Client: The target is an ASCH domain-containing protein from Bacteroidales.

Target sequence: MKIKVEGKEVEAYNLLMRKEYAMDIVSGKKTLEIREFKSHYVDMFTDKEQLKKNEELRKAGRVDECVEPFKSVSYVRFHNYDYSWILDVKIDEIGLSTMCQEDIEELAEAFNFHDYDKEWQLFEHLEDDEKPLFYWLHIKEIVSRKGI

Starting minibinder: NEEKEEKLLEKIEELMEEFEETEDPVRIWKLAVDLYDLLNYFKGSDDEELKEIRKMARKEIVSIFKNLGFPLNSKQ

Modelled complex:
Amino acid sequence: MKIKVEGKEVEAYNLLMRKEYAMDIVSGKKTLEIREFKSHYVDMFTDKEQLKKNEELRKAGRVDECVEPFKSVSYVRFHNYDYSWILDVKIDEIGLSTMCQEDIEELAEAFNFHDYDKEWQLFEHLEDDEKPLFYWLHIKEIVSRKGI
Amino acid sequence: NEEKEEKLLEKIEELMEEFEETEDPVRIWKLAVDLYDLLNYFKGSDDEELKEIRKMARKEIVSIFKNLGFPLNSKQ
Repeated sequence: MKIKVEGKEVEAYNLLMRKEYAMDIVSGKKTLEIREFKSHYVDMFTDKEQLKKNEELRKAGRVDECVEPFKSVSYVRFHNYDYSWILDVKIDEIGLSTMCQEDIEELAEAFNFHDYDKEWQLFEHLEDDEKPLFYWLHIKEIVSRKGI
Repeated sequence: NEEKEEKLLEKIEELMEEFEETEDPVRIWKLAVDLYDLLNYFKGSDDEELKEIRKMARKEIVSIFKNLGFPLNSKQ
């Protein structure tokens, strides 16, 4: 979708969020947003043209030139169901990880992310190859707020 | 229910056969996503055979996504 940032229209992801989590973003308590790896988010975040380009590069033996096939969208509009509040943010990184200890520790180190303890406990008993995949979006800054 | 499980297992087998027949990376990506969605139906099952199928299929999905260029690396 398009949103307005400093008088320019930019592309943004459009995502539902509970107000309490949005308030954590506003306060600076939350800088990493997590979304389950499922068809809806896969379709939203994946750059299909880059998938094709990566295949051409791989066939040509140019694997080191492959680029992560995420869309080049740098903004997110968070909102509730009826749009009574809106929170627009800039993101500087998107990734795909597993809920395994190594990946969680990598995120903690890179982004000072420590809110995983409760969710980690839910999956701790699973073997690493049974732990869920998830997307993460690193929130760099708030660009606009309405009703929140 | 056993009838639903049987149909889901048949669908998984069909998806695995399509993986062998396609070279289109967009189709491979869609198949991997569809397979992962089906594995969520078996989440929480205590059937040992279903656990093994889920484990094997998940390993294949992770491998496919790495080959497509996604940075899925728990051992960097």

Consultant: Every structure and outcome here is computed rather than measured.

Client: How does Pro25Tyr/Lys30Phe/Lys55Glu/Lys59Asp in the binder compare with the start?

Consultant: It ranks lower, so the start remains the baseline. Lys30 and Lys55 give up salt bridges to the target's Asp43 and Glu127, and Glu55 sits near its Asp129, where like charges probably repel. The pose shifts, and although both new rings find packing partners, that apparently does not compensate.

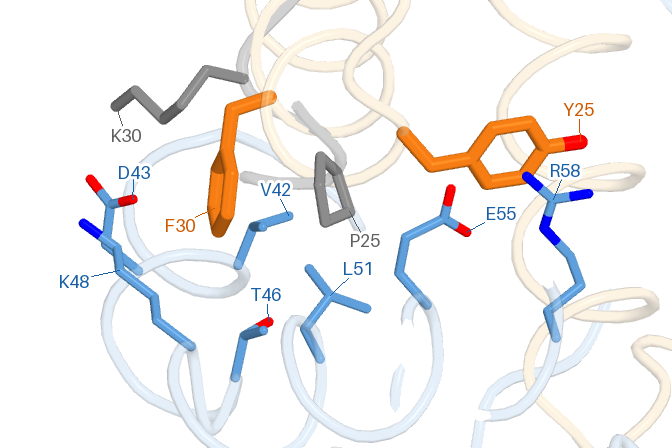
Lys30Phe and Pro25Tyr, with old side chains gray and new ones orange, beside target residues including Asp43, Lys48 and Glu55 in blue. The close-ups each come from a single predicted structure, whose polar contacts are dashed; the description keeps to bonds found in a majority of the models.

Client: What about Leu72Phe?

Consultant: It comes out far ahead in the prediction and becomes the baseline. In the binder's loop after helix 3, leucine rests against the target's Leu96, while phenylalanine also reaches its Ser97 and Thr98. The larger ring probably fills this surface more completely.

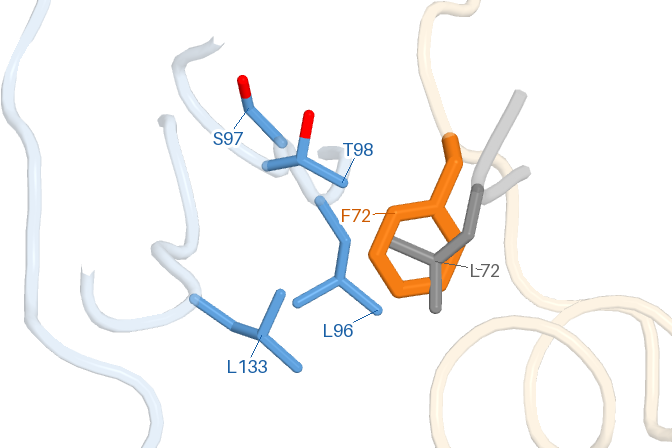
Leu72Phe with target residues Leu96, Ser97, Thr98 and Leu133.

Client: And adding Asp34Lys/Tyr36Leu/Arg58Phe/Lys75Leu?

Consultant: That is superior by the score, so all four mutations join the baseline. Lys75 hardly engages the target, whereas Leu75 lies against its Thr98, Asp128 and Leu133 in a shifted pose. Phe58 gives up arginine's hydrogen bonds and lies along target Asp128 and Asp129. Leu36 keeps target Phe37 but loses Leu133, and position 34 has no stable contact either way. Added nonpolar packing may help, but no single mutation can take the credit.

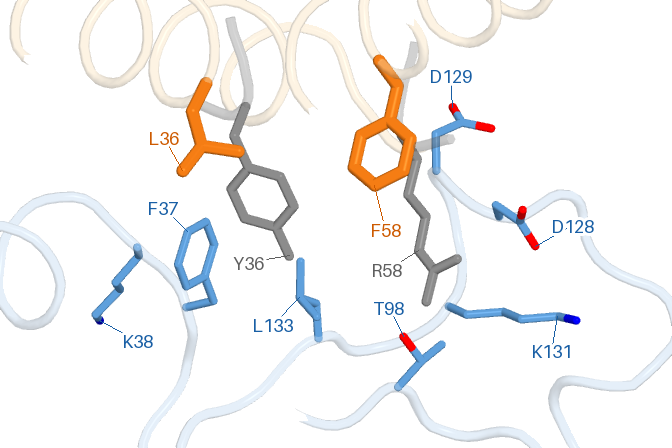
Arg58Phe and Tyr36Leu with target residues including Phe37, Asp129 and Leu133.

Client: How does Trp29Tyr/Val33Leu/Arg54Phe/Lys55Asp fare?

Consultant: The modelled interaction gets much weaker. On helix 2, Tyr29 and Leu33 keep most of the old contacts. On helix 3, Arg54 loses its salt bridges to target Asp129 and Glu130, and Lys55 its bridge to Glu127, while Asp55 lands near Glu130. Removing positive charge opposite this acidic loop is a plausible cause.

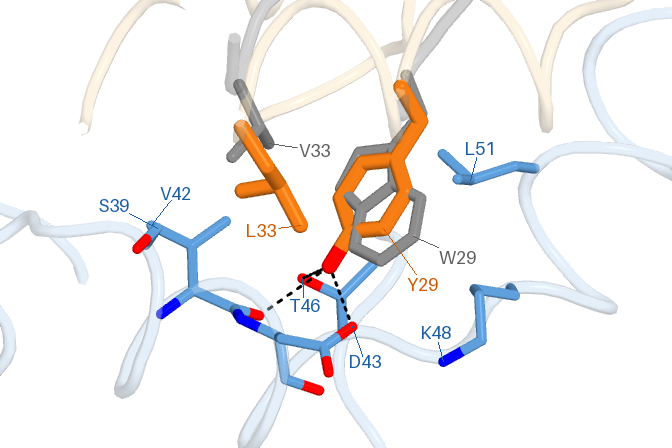
Trp29Tyr and Val33Leu with target residues including Ser39, Val42 and Thr46.

Client: What does Asn67Tyr/Leu68Asn/Gly69Val/Ser74Lys do?

Consultant: It ranks far lower. In the baseline, Leu68 meets the target's Leu51, and Ser74 hydrogen-bonds to its Asp103. The variant cannot be placed reliably, so its contacts are unknown. Losing the leucine may matter, and valine may strain the turn where glycine follows helix 3.

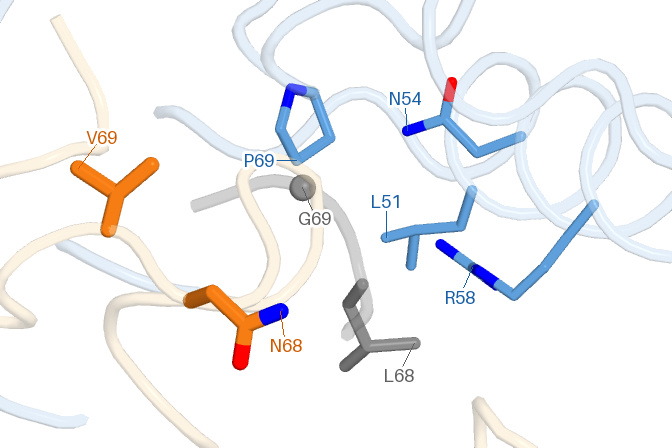
Leu68Asn and Gly69Val, laid onto the earlier pose, with target residues Leu51, Asn54, Arg58 and Pro69.

Client: And Pro71Asn?

Consultant: This mutation is expected to reduce affinity. The binder's loop proline nestles against target Glu68, Phe70 and Leu96. Asparagine keeps only Glu68, adding a backbone hydrogen bond there. That seems a poor exchange for proline's nonpolar packing and rigidity.

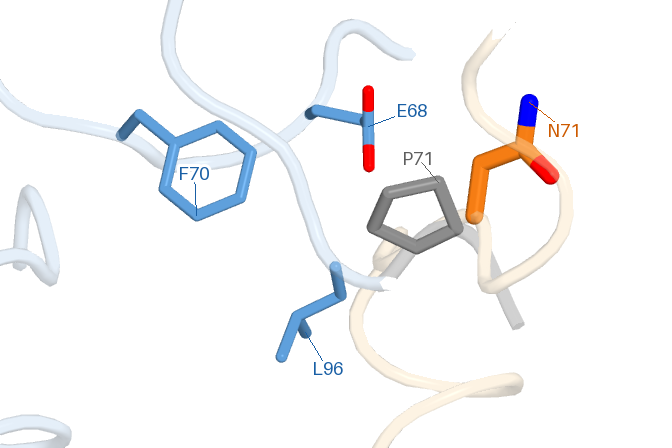
Pro71Asn with target residues Glu68, Phe70 and Leu96.

Client: What happens with Phe65Leu?

Consultant: It comes out behind the baseline. Either side chain reaches from helix 3 to the target's Phe37, so the contacts reveal little. An aromatic ring may simply fit that partner better.

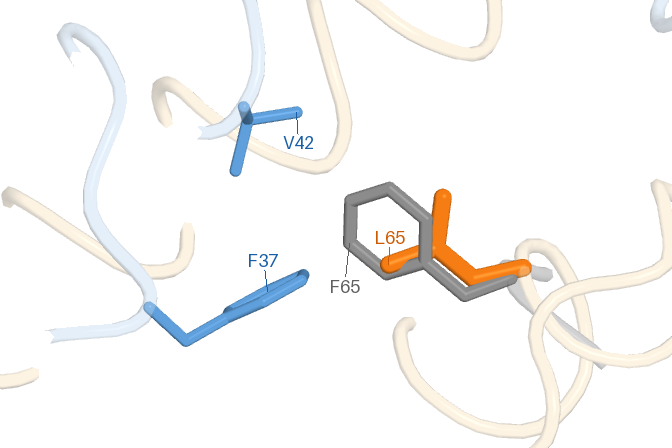
Phe65Leu with target residues Phe37 and Val42.

Client: How about Trp29Leu/Glu48Pro/Ile61Ala/Pro71Asn?

Consultant: The variant is inferior by the score. Leu29 loses tryptophan's contacts with target Asp43 and Lys48, and Asn71 again loses target Phe70 and Leu96. Binder positions 48 and 61 make no lasting contact, though these mutations could unsettle helix 3. Pro71Asn already ranks lower alone, so the others need not be at fault.

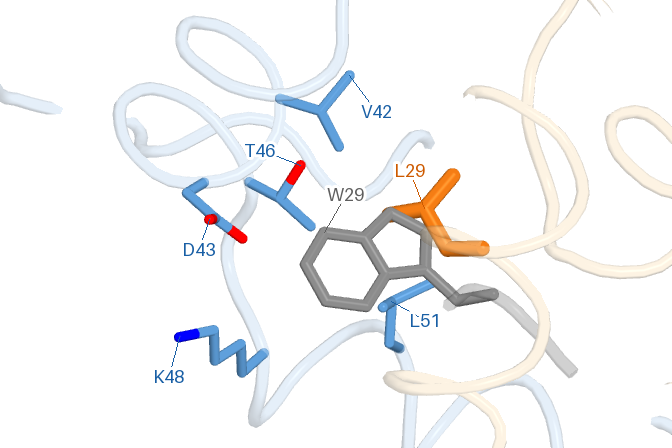
Trp29Leu with target residues including Val42, Thr46 and Leu51.

Client: What about Trp29Ser by itself?

Consultant: It ranks about level, and the baseline stays. Tryptophan covers the target's Val42, Asp43, Thr46, Lys48 and Leu51 and hydrogen-bonds to Thr46, while serine only grazes Leu51. Either that broad contact contributes little, or gains elsewhere, such as binder Phe58 meeting target Leu133, offset its loss.

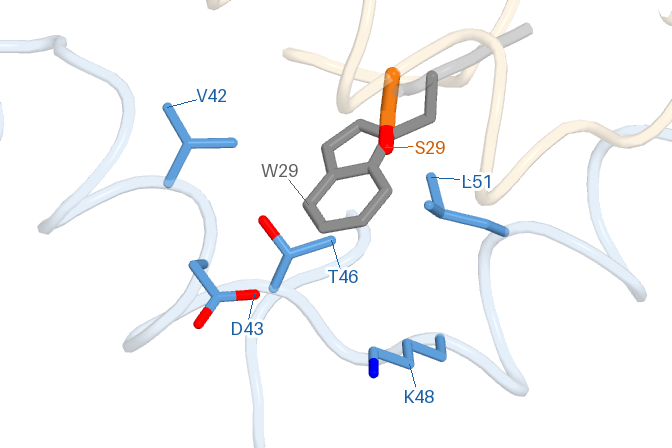
Trp29Ser with target residues including Asp43, Thr46 and Leu51.

Client: And Thr22Ala?

Consultant: The prediction is essentially unchanged, so the mutation is not kept. Neither residue at this binder loop position makes a persistent target contact.

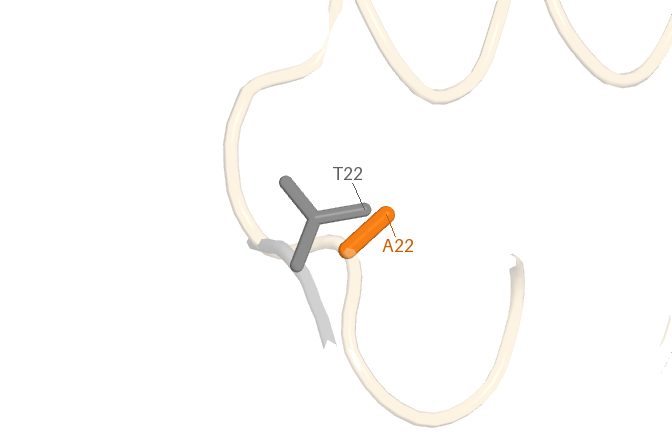
Thr22Ala, with no target residue close enough to be drawn.

Client: How does Phe72Tyr compare?

Consultant: It is expected to reduce affinity sharply. The baseline's Phe72 sits among the target's Phe37, Leu96 and Leu133, and with tyrosine no dependable binding pose emerges. The added hydroxyl probably crowds this hydrophobic patch or is buried without a partner.

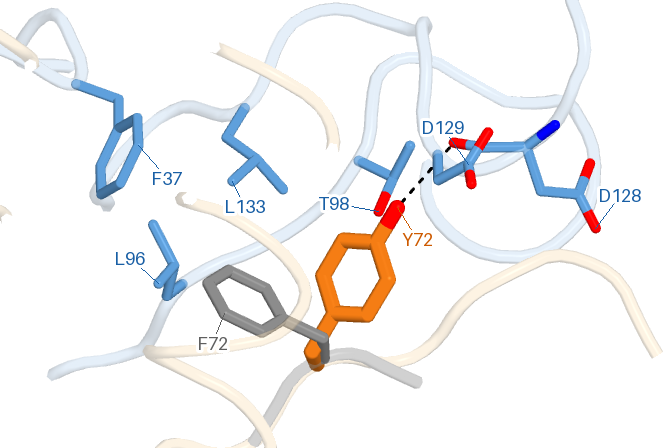
Phe72Tyr with target residues including Phe37, Leu96 and Leu133.

Client: What comes of Leu36Gln/Gly44Arg/Arg54Lys/Phe72Leu?

Consultant: It falls far behind, with a placement too uncertain to read. The mutations alter Leu36 and Phe72, both against target Phe37, along with the salt-bridging Arg54 and the peripheral Gly44. Undoing the earlier gain at position 72 is a likely contributor, though this variant does not isolate it.

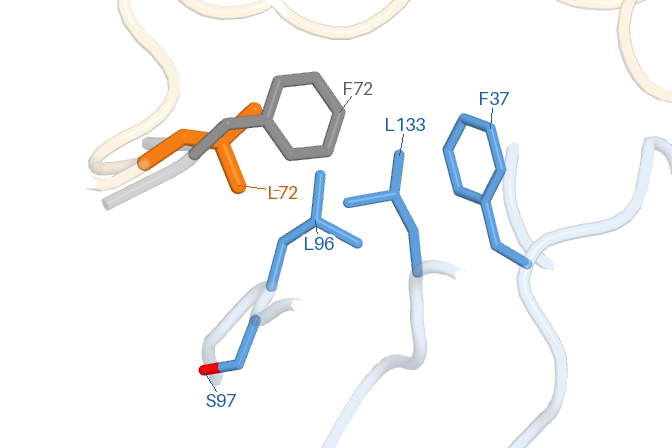
Phe72Leu with target residues Phe37, Leu96, Ser97 and Leu133.

Client: And Trp29Glu?

Consultant: The modelled interaction holds about steady, leaving the baseline in place. Glutamate still touches the target's Val42 and Leu51 but brings a like charge near its Asp43. Tolerating even that suggests an undemanding position.

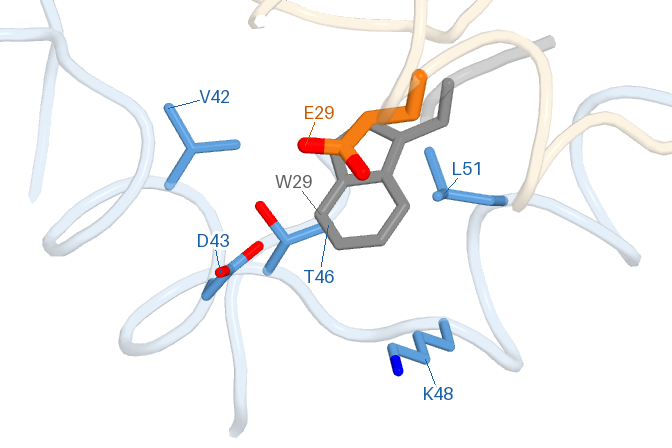
Trp29Glu with target residues including Val42, Asp43 and Leu51.

Client: What does Val26Ile/Phe58Arg/Asn73His/Ser74Ala give?

Consultant: A much lower rank. Arg58 hydrogen-bonds to the target backbone at Asp129 and Lys131, but binder Arg54 loses its hydrogen bond and salt bridge to Asp129. Ala74 cannot keep serine's hydrogen bond to target Asp103. Ile26 adds target Leu51, and His73 only skims the surface. The lost polar links may outweigh the new ones.

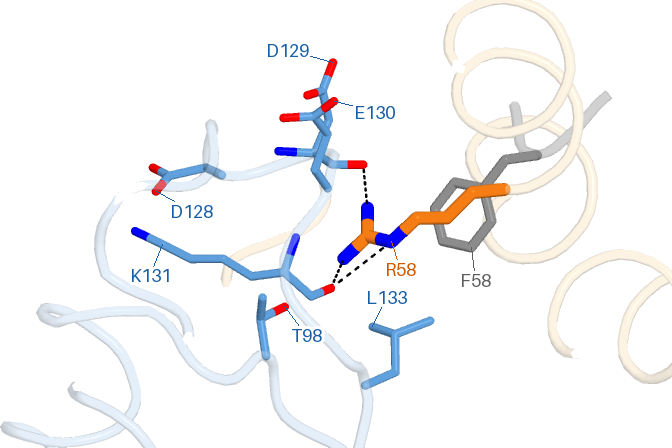
Phe58Arg with target residues including Asp128, Asp129 and Lys131.

Client: How about Phe58Leu alone?

Consultant: It is far inferior by the score. Phenylalanine lies against the target's Asp128 and Asp129, whereas leucine finds no stable partner, and binder Arg54 again loses its hold on Asp129. The ring may help seat helix 3 against the acidic loop, which hydrophobicity alone apparently cannot do.

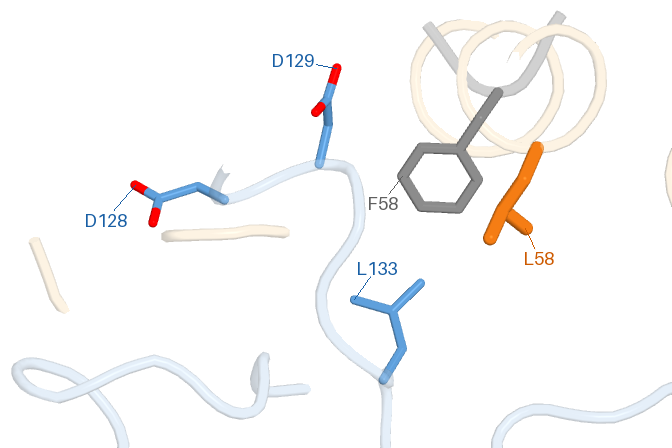
Phe58Leu with target residues Asp128, Asp129 and Leu133.

Client: And Leu68Ala?

Consultant: The modelled interaction weakens greatly. At the end of helix 3, Leu68 leans on the target's Leu51, and its backbone hydrogen-bonds to Asn54. With alanine the binder shifts, and this residue meets target Cys66 instead. The longer side chain probably helps fix the binder's orientation.

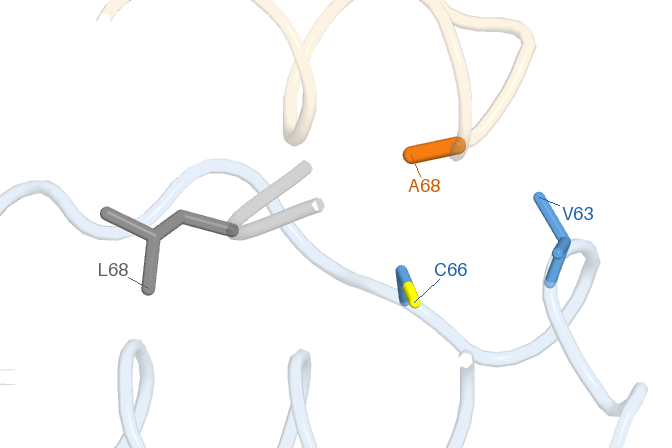
Leu68Ala, with the old binder laid onto the new pose, beside target residues Val63 and Cys66.

Client: What about Trp29Ile?

Consultant: It comes out roughly even and is not carried forward. Isoleucine retains only the target's Thr46 and Leu51, again suggesting that tryptophan's wider reach is dispensable.

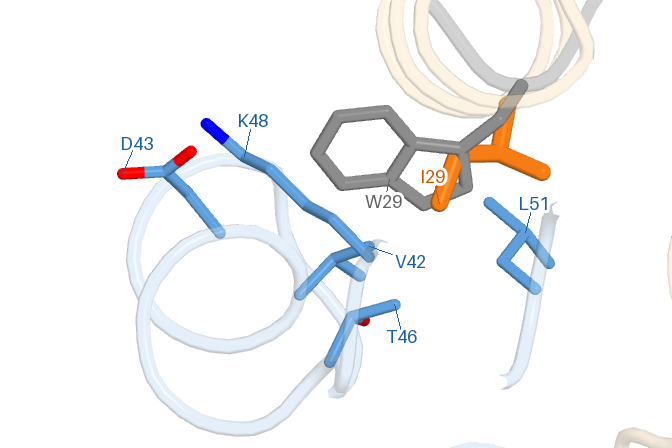
Trp29Ile with target residues including Thr46, Lys48 and Leu51.

Client: Which design is best overall?

Consultant: The one carrying Asp34Lys/Tyr36Leu/Arg58Phe/Leu72Phe/Lys75Leu. It ranks far higher than the start, and its interface is predicted with confidence.

Final sequence: NEEKEEKLLEKIEELMEEFEETEDPVRIWKLAVKLLDLLNYFKGSDDEELKEIRKMAFKEIVSIFKNLGFPFNSLQ

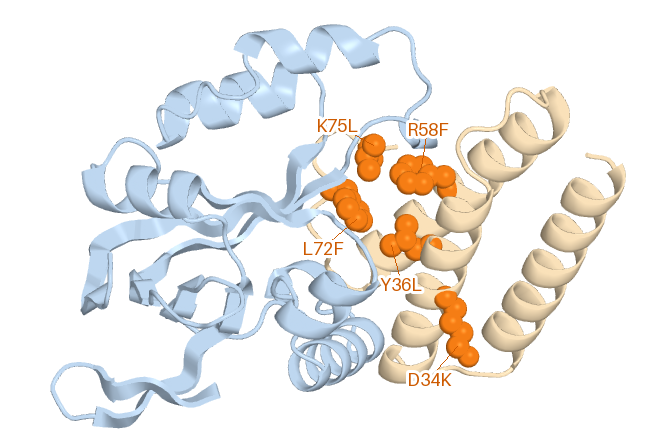
The final complex, with the target pale blue, the binder pale orange and side chains that differ from the start as orange spheres.

Client: So what does this target want from a binder?

Consultant: The predictions favor well-fitted nonpolar side chains on helix 3 and the following loop. Phe72 suits the target's Phe37, Leu96 and Leu133 patch, with binder Phe65 and Pro71 alongside. Leu68 suits target Leu51, and Phe58 suits target Asp128 and Asp129. Single mutations support each of those five choices.

The predictions also appear to favor positive Arg54 and Lys55 opposite the target's acidic stretch from Glu127 to Glu130, though that evidence comes only from combined mutations, as does the case for Ser74 and Leu75. Binder position 29 accepts small, acidic or branched residues despite tryptophan's broad contact. The changes to avoid are a ring hydroxyl at 72, smaller side chains at 58, 65, 68 or 72, asparagine at 71, and probably negative charge at 55.